# Shaping a nanobody against an anti-sigma-factor antagonist

The starting design is a 119-residue nanobody, modelled with its three binding loops (CDRs) and part of its framework against a mostly helical surface. Its target is an anti-sigma-factor antagonist from Thermincola potens, possibly a single domain of that protein.

Target: MCMLQINRAETGETVQISLSGDLDISSVNIFRRCTDDLCSDAREIHFDLSGLEFIDSTGVGALAEMVDLLEGKGYKVKFTNITDDIYEILEIIGLPQWLGEEKFYRQNE

Starting design: QVKLQESGGGLVQPGESLTLSCAVSVRDARIFGMGWYRQAPGKQREMVASISSNGRINYLDSVKGRFTVSRDNTKNTVKLQMNSLKPEDTAIYYCNALIIRDYDLQQYWGQGTQVTVSS

Predicted structure:
Amino acid sequence: MCMLQINRAETGETVQISLSGDLDISSVNIFRRCTDDLCSDAREIHFDLSGLEFIDSTGVGALAEMVDLLEGKGYKVKFTNITDDIYEILEIIGLPQWLGEEKFYRQNE
Amino acid sequence: QVKLQESGGGLVQPGESLTLSCAVSVRDARIFGMGWYRQAPGKQREMVASISSNGRINYLDSVKGRFTVSRDNTKNTVKLQMNSLKPEDTAIYYCNALIIRDYDLQQYWGQGTQVTVSS
Repeated sequence: MCMLQINRAETGETVQISLSGDLDISSVNIFRRCTDDLCSDAREIHFDLSGLEFIDSTGVGALAEMVDLLEGKGYKVKFTNITDDIYEILEIIGLPQWLGEEKFYRQNE
Repeated sequence: QVKLQESGGGLVQPGESLTLSCAVSVRDARIFGMGWYRQAPGKQREMVASISSNGRINYLDSVKGRFTVSRDNTKNTVKLQMNSLKPEDTAIYYCNALIIRDYDLQQYWGQGTQVTVSS
């Protein structure tokens, strides 16, 4: 079992949020709080998924809800460094198609 | 607990119009998006039009300018206005919804409604 770990770094108008481990029903509540207390200067939220080892349809749902929430507040949202395995799961569920493929960036391999 | 019911299909002549309607019934769930796919005999199912909860709309290139998708969020109804119909639009049209239920995000499909444009 790989517990979800979240690291947040703020640089100017960008907040980078790095996820490691598993995003599923056991960890979605931890994930939901990762954007609490954002700095007033923040304009863009970048989720680095390079450390994400597992995601299921519950975890994908959490990502979708986060995008709705953040965009509703006016933030620009990106998901970066998405591994092939994770991207396949996102595509099967349809998330990039429904939210916009321009938000989803695969690893530079 | 999730039900999608299409209506409005039929047989028409080229150049005519049809309106498809789909009522999406959910309980204890939230709708992220609704839309329409179609499948002609011997072809893969393809997206025709979609409208998401944040207002993003997508169309298949071959229907742009002829088809219009719209929704009534208070009634969870999505409609597809199909104008200037052509024989190549002949297909079974499926209502589709992206729904979150018990934290689980999945696509749901209606039974389909036949649209036939005579050649």

All structures and binding effects here are computed, and none is measured. Numbering runs sequentially along each chain, without an antibody scheme.

In CDR1, F32 rests on target A64 and D68, while R30 pairs with target E65. The nanobody's S50 and L98 meet target W98. In CDR3, L105 lies against target V60, G61 and I93 and makes a backbone hydrogen bond with target S57.

Each mutant is compared with the reference, the best design so far.

## The CDR2 edge and the CDR3 loop

Is binding to the target preserved in the N58→S mutant?

Prediction: Yes, essentially preserved, so the reference stays. N58 in CDR2 only grazes target Q97, and the shorter serine makes no lasting contact. There seems little to lose here.

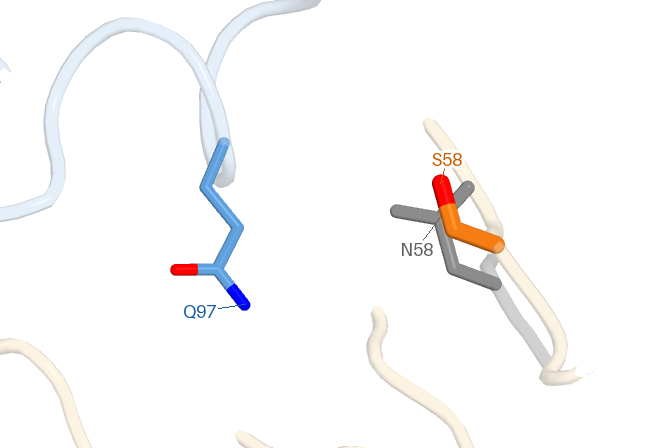
N58→S near target Q97, with the old side chain gray, the new one orange and the target blue. Each close-up shows one of several predicted models, with close polar atoms joined by dashes; some don't hold up in repeat predictions, and the text doesn't count them.

Do Y103→R, D104→R and L105→F together favour binding or disfavour it?

Prediction: They disfavour it, and the mutant cannot be placed reliably. In the reference, Y103 lies against target R32, D104 hydrogen-bonds to target S57, and L105 supplies nonpolar packing. Added positive charge near R32 could be repulsive, but no single change can be blamed.

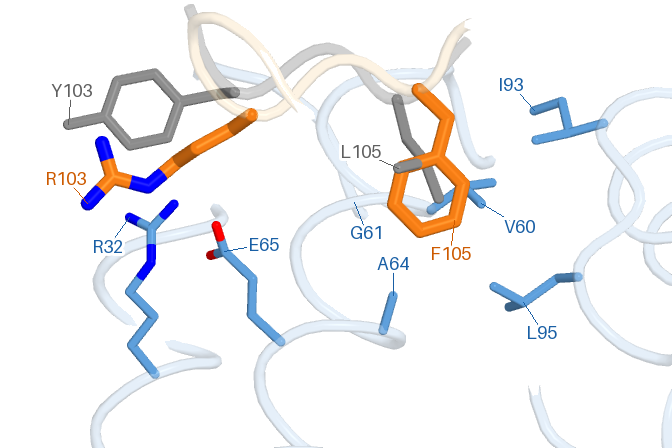
L105→F and Y103→R with target R32, V60, G61 and I93.

Consider Y103→L. Does it raise, lower or preserve binding?

Prediction: Preserves it, and the reference stands. Tyrosine's packing on target R32 gives way to faint contacts with target I25, R32, S57 and T58. The aromatic ring appears dispensable.

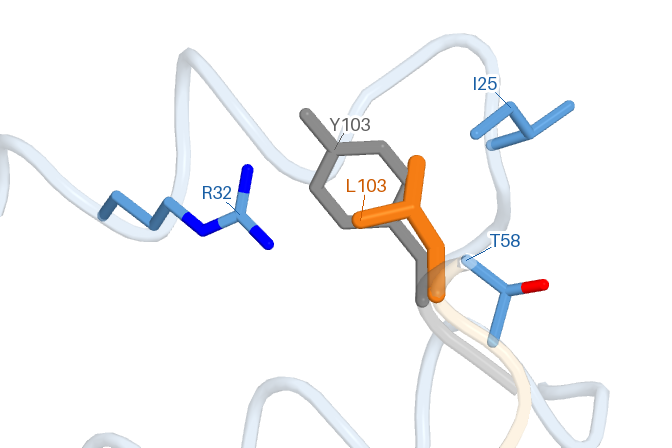
Y103→L beside target I25, R32 and T58.

Does binding survive L98→I, I100→R and D104→Y?

Prediction: No, it is greatly reduced, with no dependable binding arrangement. These changes disturb three CDR3 contacts at once: L98 on target W98, I100 on target G61 and E65, and D104's hydrogen bond to target S57. Their separate costs are unknown.

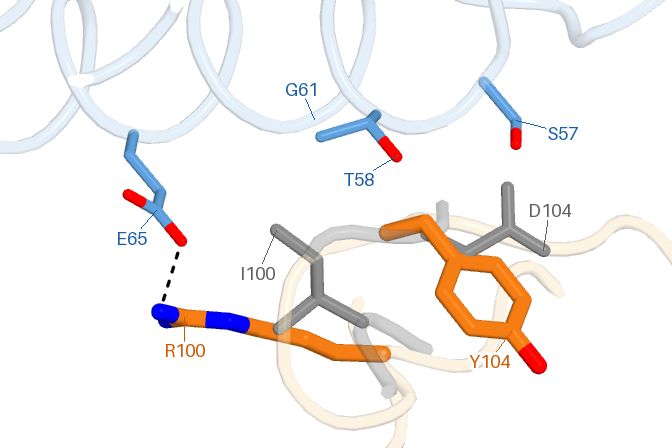
I100→R and D104→Y with target S57, T58, G61 and E65.

## Around target W98

Does G33→F favour binding or disfavour it?

Prediction: Strongly disfavours it, leaving the nanobody's placement uncertain. G33 in CDR1 just brushes target W98. A phenyl ring may not fit there, or the loop may need glycine's backbone freedom.

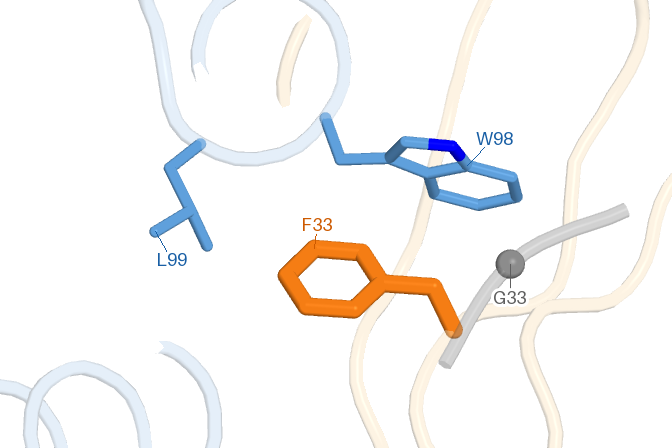
G33→F near target W98 and L99.

Consider S52→T. Does it raise, lower or preserve binding?

Prediction: Raises it, and this mutant becomes the reference. S52 in CDR2 has no persistent target contact, whereas threonine lightly touches target W98. Its extra methyl group may fill a little space or steady the loop, though so faint a contact hardly explains the gain.

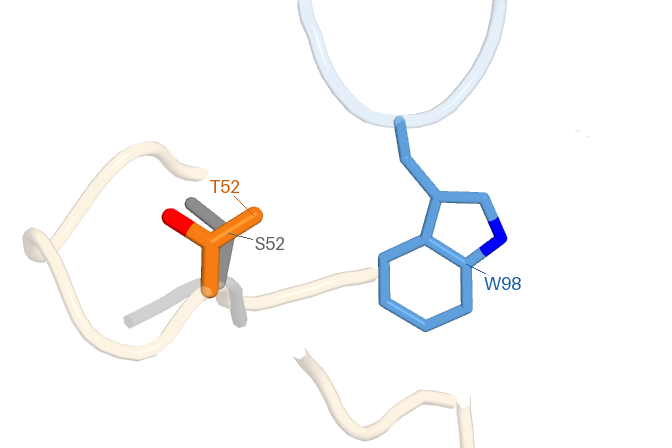
S52→T beside target W98.

Is binding preserved with S50→R, L98→V and L105→S?

Prediction: No, it falls sharply, and no convincing complex emerges. S50 and L98 both lie against target W98 in the reference. Arginine may crowd that ring while valine retreats from it, and serine removes most of L105's nonpolar surface. Any of these could contribute.

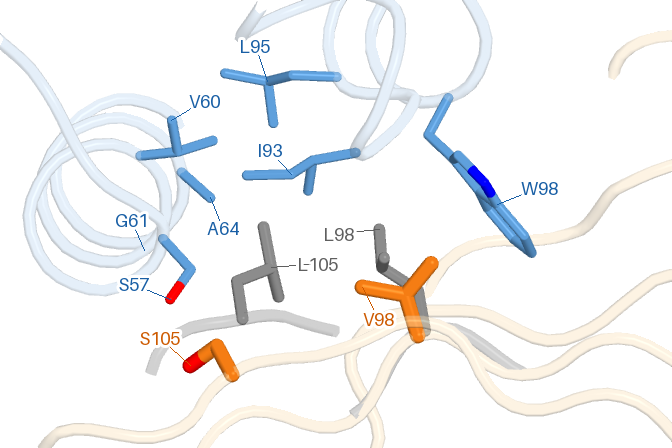
L105→S and L98→V, superimposed on the reference's pose, with target V60, G61, I93 and W98.

## CDR3 along the target helices

Does I100→H help binding or hinder it?

Prediction: Hinders it. Histidine still sits on target G61 and E65, but R30 loses its salt bridge to target E65, and N54 its hydrogen bond to target D68. The flat, polar ring may shift the neighbouring loops, so keeping local contacts need not keep the interface intact.

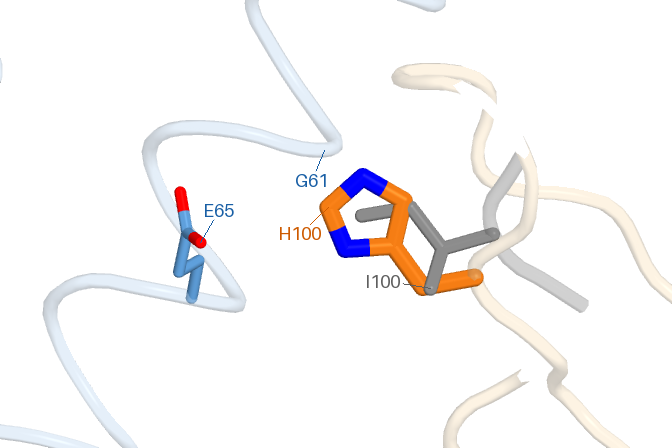
I100→H against target G61 and E65.

Take Y103→G. Is binding raised, lowered or preserved?

Prediction: Preserved, leaving the reference as it is. Here Y103 contacts target V28, R32 and T58 and hydrogen-bonds to R32. Glycine merely skims target S57 and T58, and L105 slips off target V60. As with leucine, the tyrosine's contacts seem to count for little.

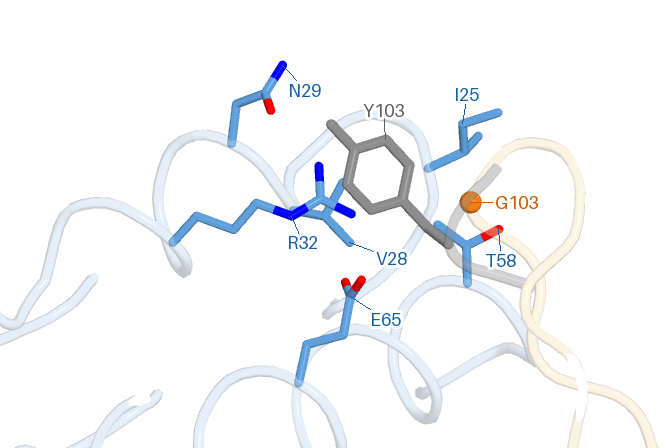
Y103→G with target V28, R32 and T58.

Does the L98→Y mutant retain binding?

Prediction: Not fully, as it is reduced. Tyrosine keeps leucine's contact with target W98, reaches target I93 and hydrogen-bonds to that residue's backbone. N54 also gains a hydrogen bond to target E71. However, L105 loses its packing on target V60 and I93, suggesting that the larger ring displaces a useful neighbour.

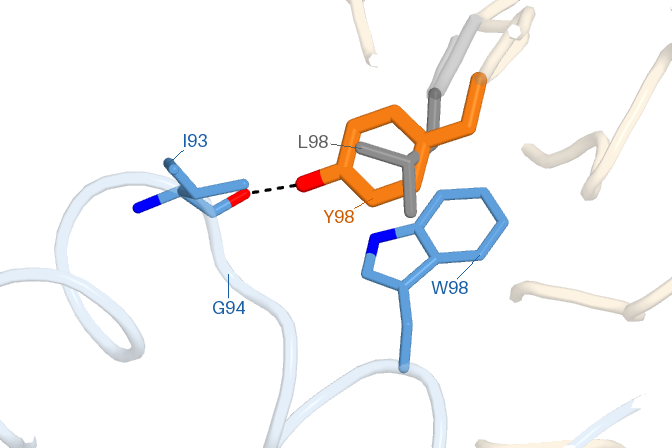
L98→Y among target I93, G94 and W98.

Is the combination of F32→N, Y103→A and D104→E favourable for binding?

Prediction: It is strongly unfavourable, and the mutant has no trustworthy placement. Asparagine removes the ring that covers target A64, D68 and L99, while glutamate lengthens the side chain bonded to target S57. Since position 103 tolerates leucine and glycine, the lost F32 ring is a plausible cause, though it is not isolated.

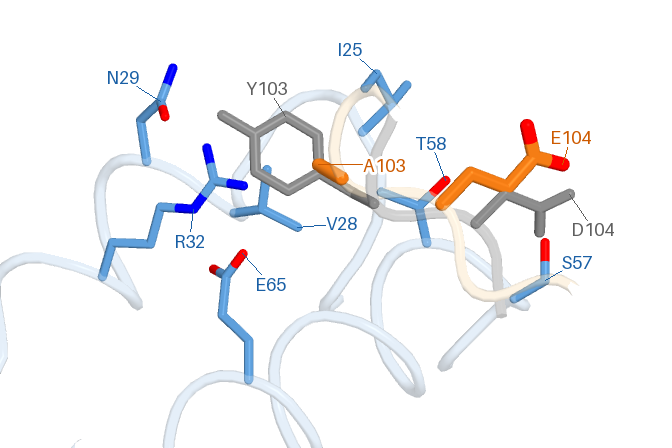
Y103→A and D104→E with target V28, R32, S57 and T58.

## CDR1 and its neighbouring loops

Consider R30→K, R56→V and N96→L. Do they raise, lower or preserve binding?

Prediction: They lower it. Lysine keeps R30's salt bridge to target D68 but drops the one to E65. Valine gives up R56's salt bridge to target E102 and its packing and backbone hydrogen bond at target L99. Position 96 touches target W98 either way. S53 gains a hydrogen bond to target D68, but L105 leaves target V60 and I93. The lost charge pairs may matter, although the changes cannot be separated.

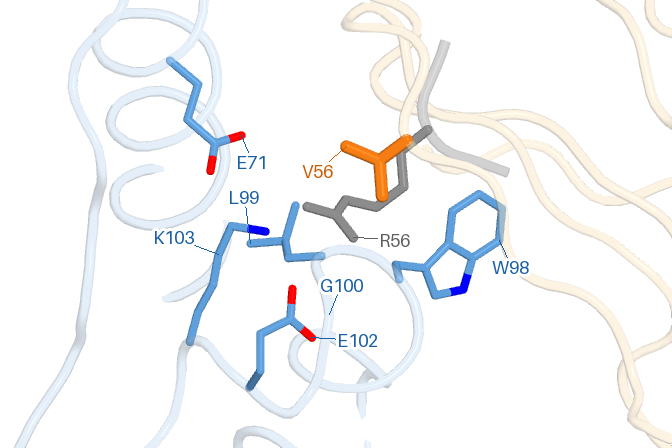
R56→V with target E71, L99, E102 and K103.

Is binding preserved with M34→L, Y103→G and D104→E?

Prediction: Preserved and improved, so all three changes enter the reference. Position 34 still only grazes target W98, glycine gives up tyrosine's packing, and L105 loses contact with target G61. Glutamate keeps the hydrogen bond to target S57 and now also rests against it. Because Y103→G alone is neutral, the gain probably involves L34, E104 or the combination.

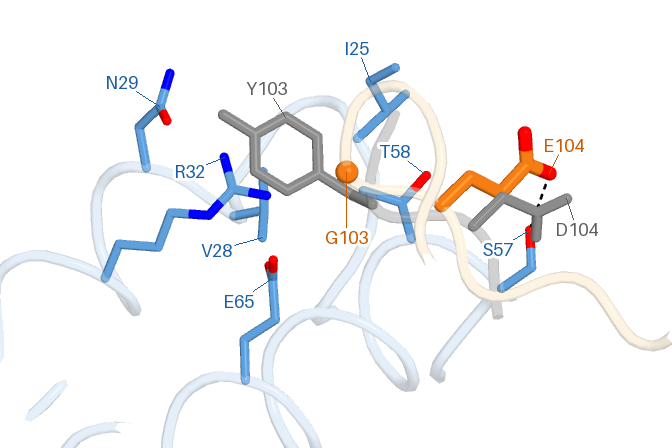
Y103→G and D104→E near target R32, S57 and T58.

Do L34→A, G103→V and L105→F favour binding or disfavour it?

Prediction: They strongly disfavour it. Alanine remains marginal to target W98, and valine adds packing on target I25 and T58. Phenylalanine trades L105's contacts with target V60 and I93 for G61 and A64, losing the backbone hydrogen bond to target S57. That rearrangement may be costly, but a smaller residue at 34 could also loosen the nanobody's core.

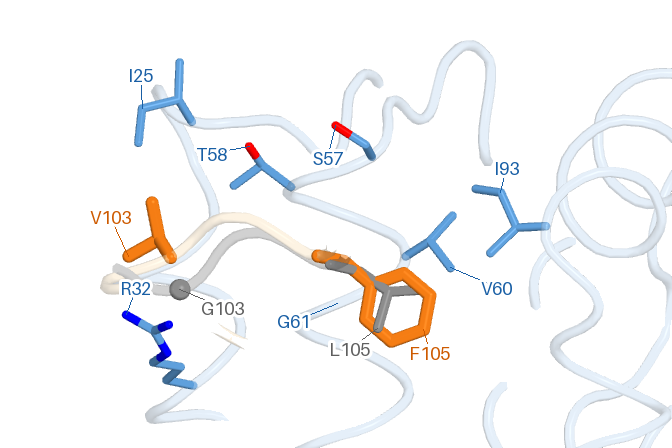
L105→F and G103→V with target I25, S57, T58, V60, G61 and I93.

Consider F32→W. Does binding rise, fall or hold?

Prediction: It rises, making this mutant the reference. Tryptophan keeps the contacts with target A64, D68 and L99, extends to target W98 and hydrogen-bonds to D68. A broad ring bearing an NH donor seems well suited to this partly nonpolar, partly acidic patch. Meanwhile, L105 exchanges target V60 for G61, and Q107 loses a hydrogen bond to the backbone of target I93.

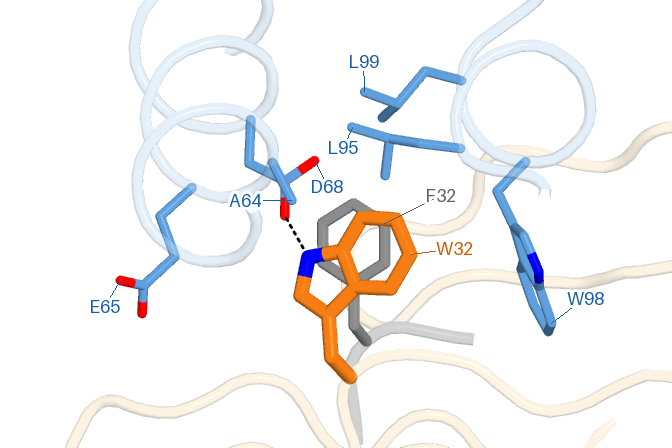
F32→W among target A64, D68, W98 and L99.

Is binding preserved in the A29→G mutant?

Prediction: Yes, it is about the same, and A29 stays. Neither residue makes lasting contact with the target from this CDR1 position, which fits the neutral result.

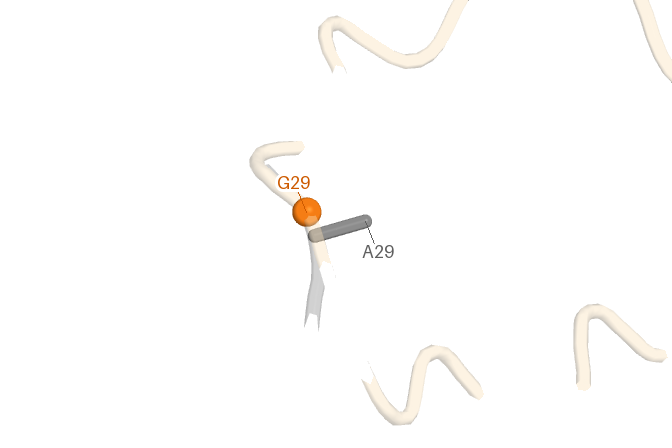
A29→G, with no target residue close enough to draw.

Does Q106→N favour binding or disfavour it?

Prediction: Neither, it seems, so Q106 stays. Glutamine at this CDR3 position has no regular target partner, and asparagine only brushes target S57. T52 settles against target W98 and S53 gains a hydrogen bond to target D68, without an evident benefit.

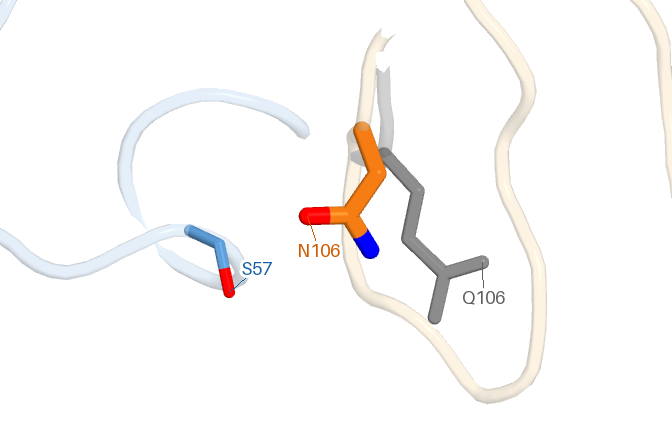
Q106→N near target S57.

## The whole interface

The best design carries F32→W, M34→L, S52→T, Y103→G and D104→E. It is predicted to bind far better than the start, with a confidently modelled interface.

Final design: QVKLQESGGGLVQPGESLTLSCAVSVRDARIWGLGWYRQAPGKQREMVASITSNGRINYLDSVKGRFTVSRDNTKNTVKLQMNSLKPEDTAIYYCNALIIRDGELQQYWGQGTQVTVSS

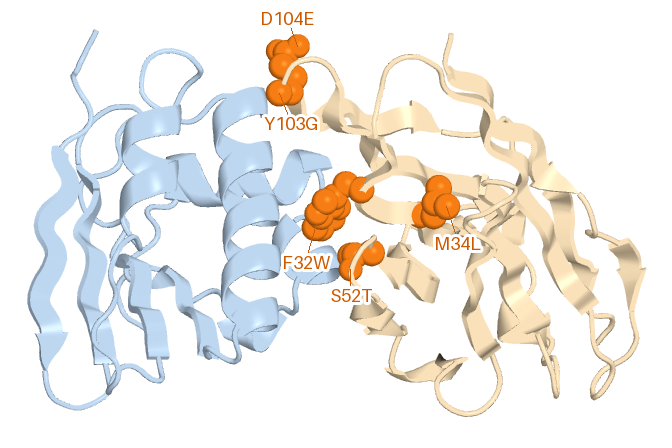
The final complex, with the target pale blue, the nanobody pale orange and the changed side chains as orange spheres.

The predictions favour a close fit around target W98, supplied by the nanobody's W32, M47, S50 and L98. Position 32 does best with a large aromatic that can also hydrogen-bond to target D68. Nearby, threonine is preferred to serine at 52, while bulky rings at 33 and 98 fare poorly.

Along CDR3, the predictions support aliphatic I100 and L105, with an acidic residue at 104 bonding to target S57. Histidine at 100 is disfavoured. Every mutant replacing L105 also does worse, although each carries other changes. Position 103 needs no large side chain.

Around this centre, the favoured design matches the target's acidic residues with R30 at E65, N54 at D68 and R56 at E71. Additional contacts alone bring no assured gain, and the predictions argue against changes that disturb these pairings or cost L105 its backbone hydrogen bond to target S57.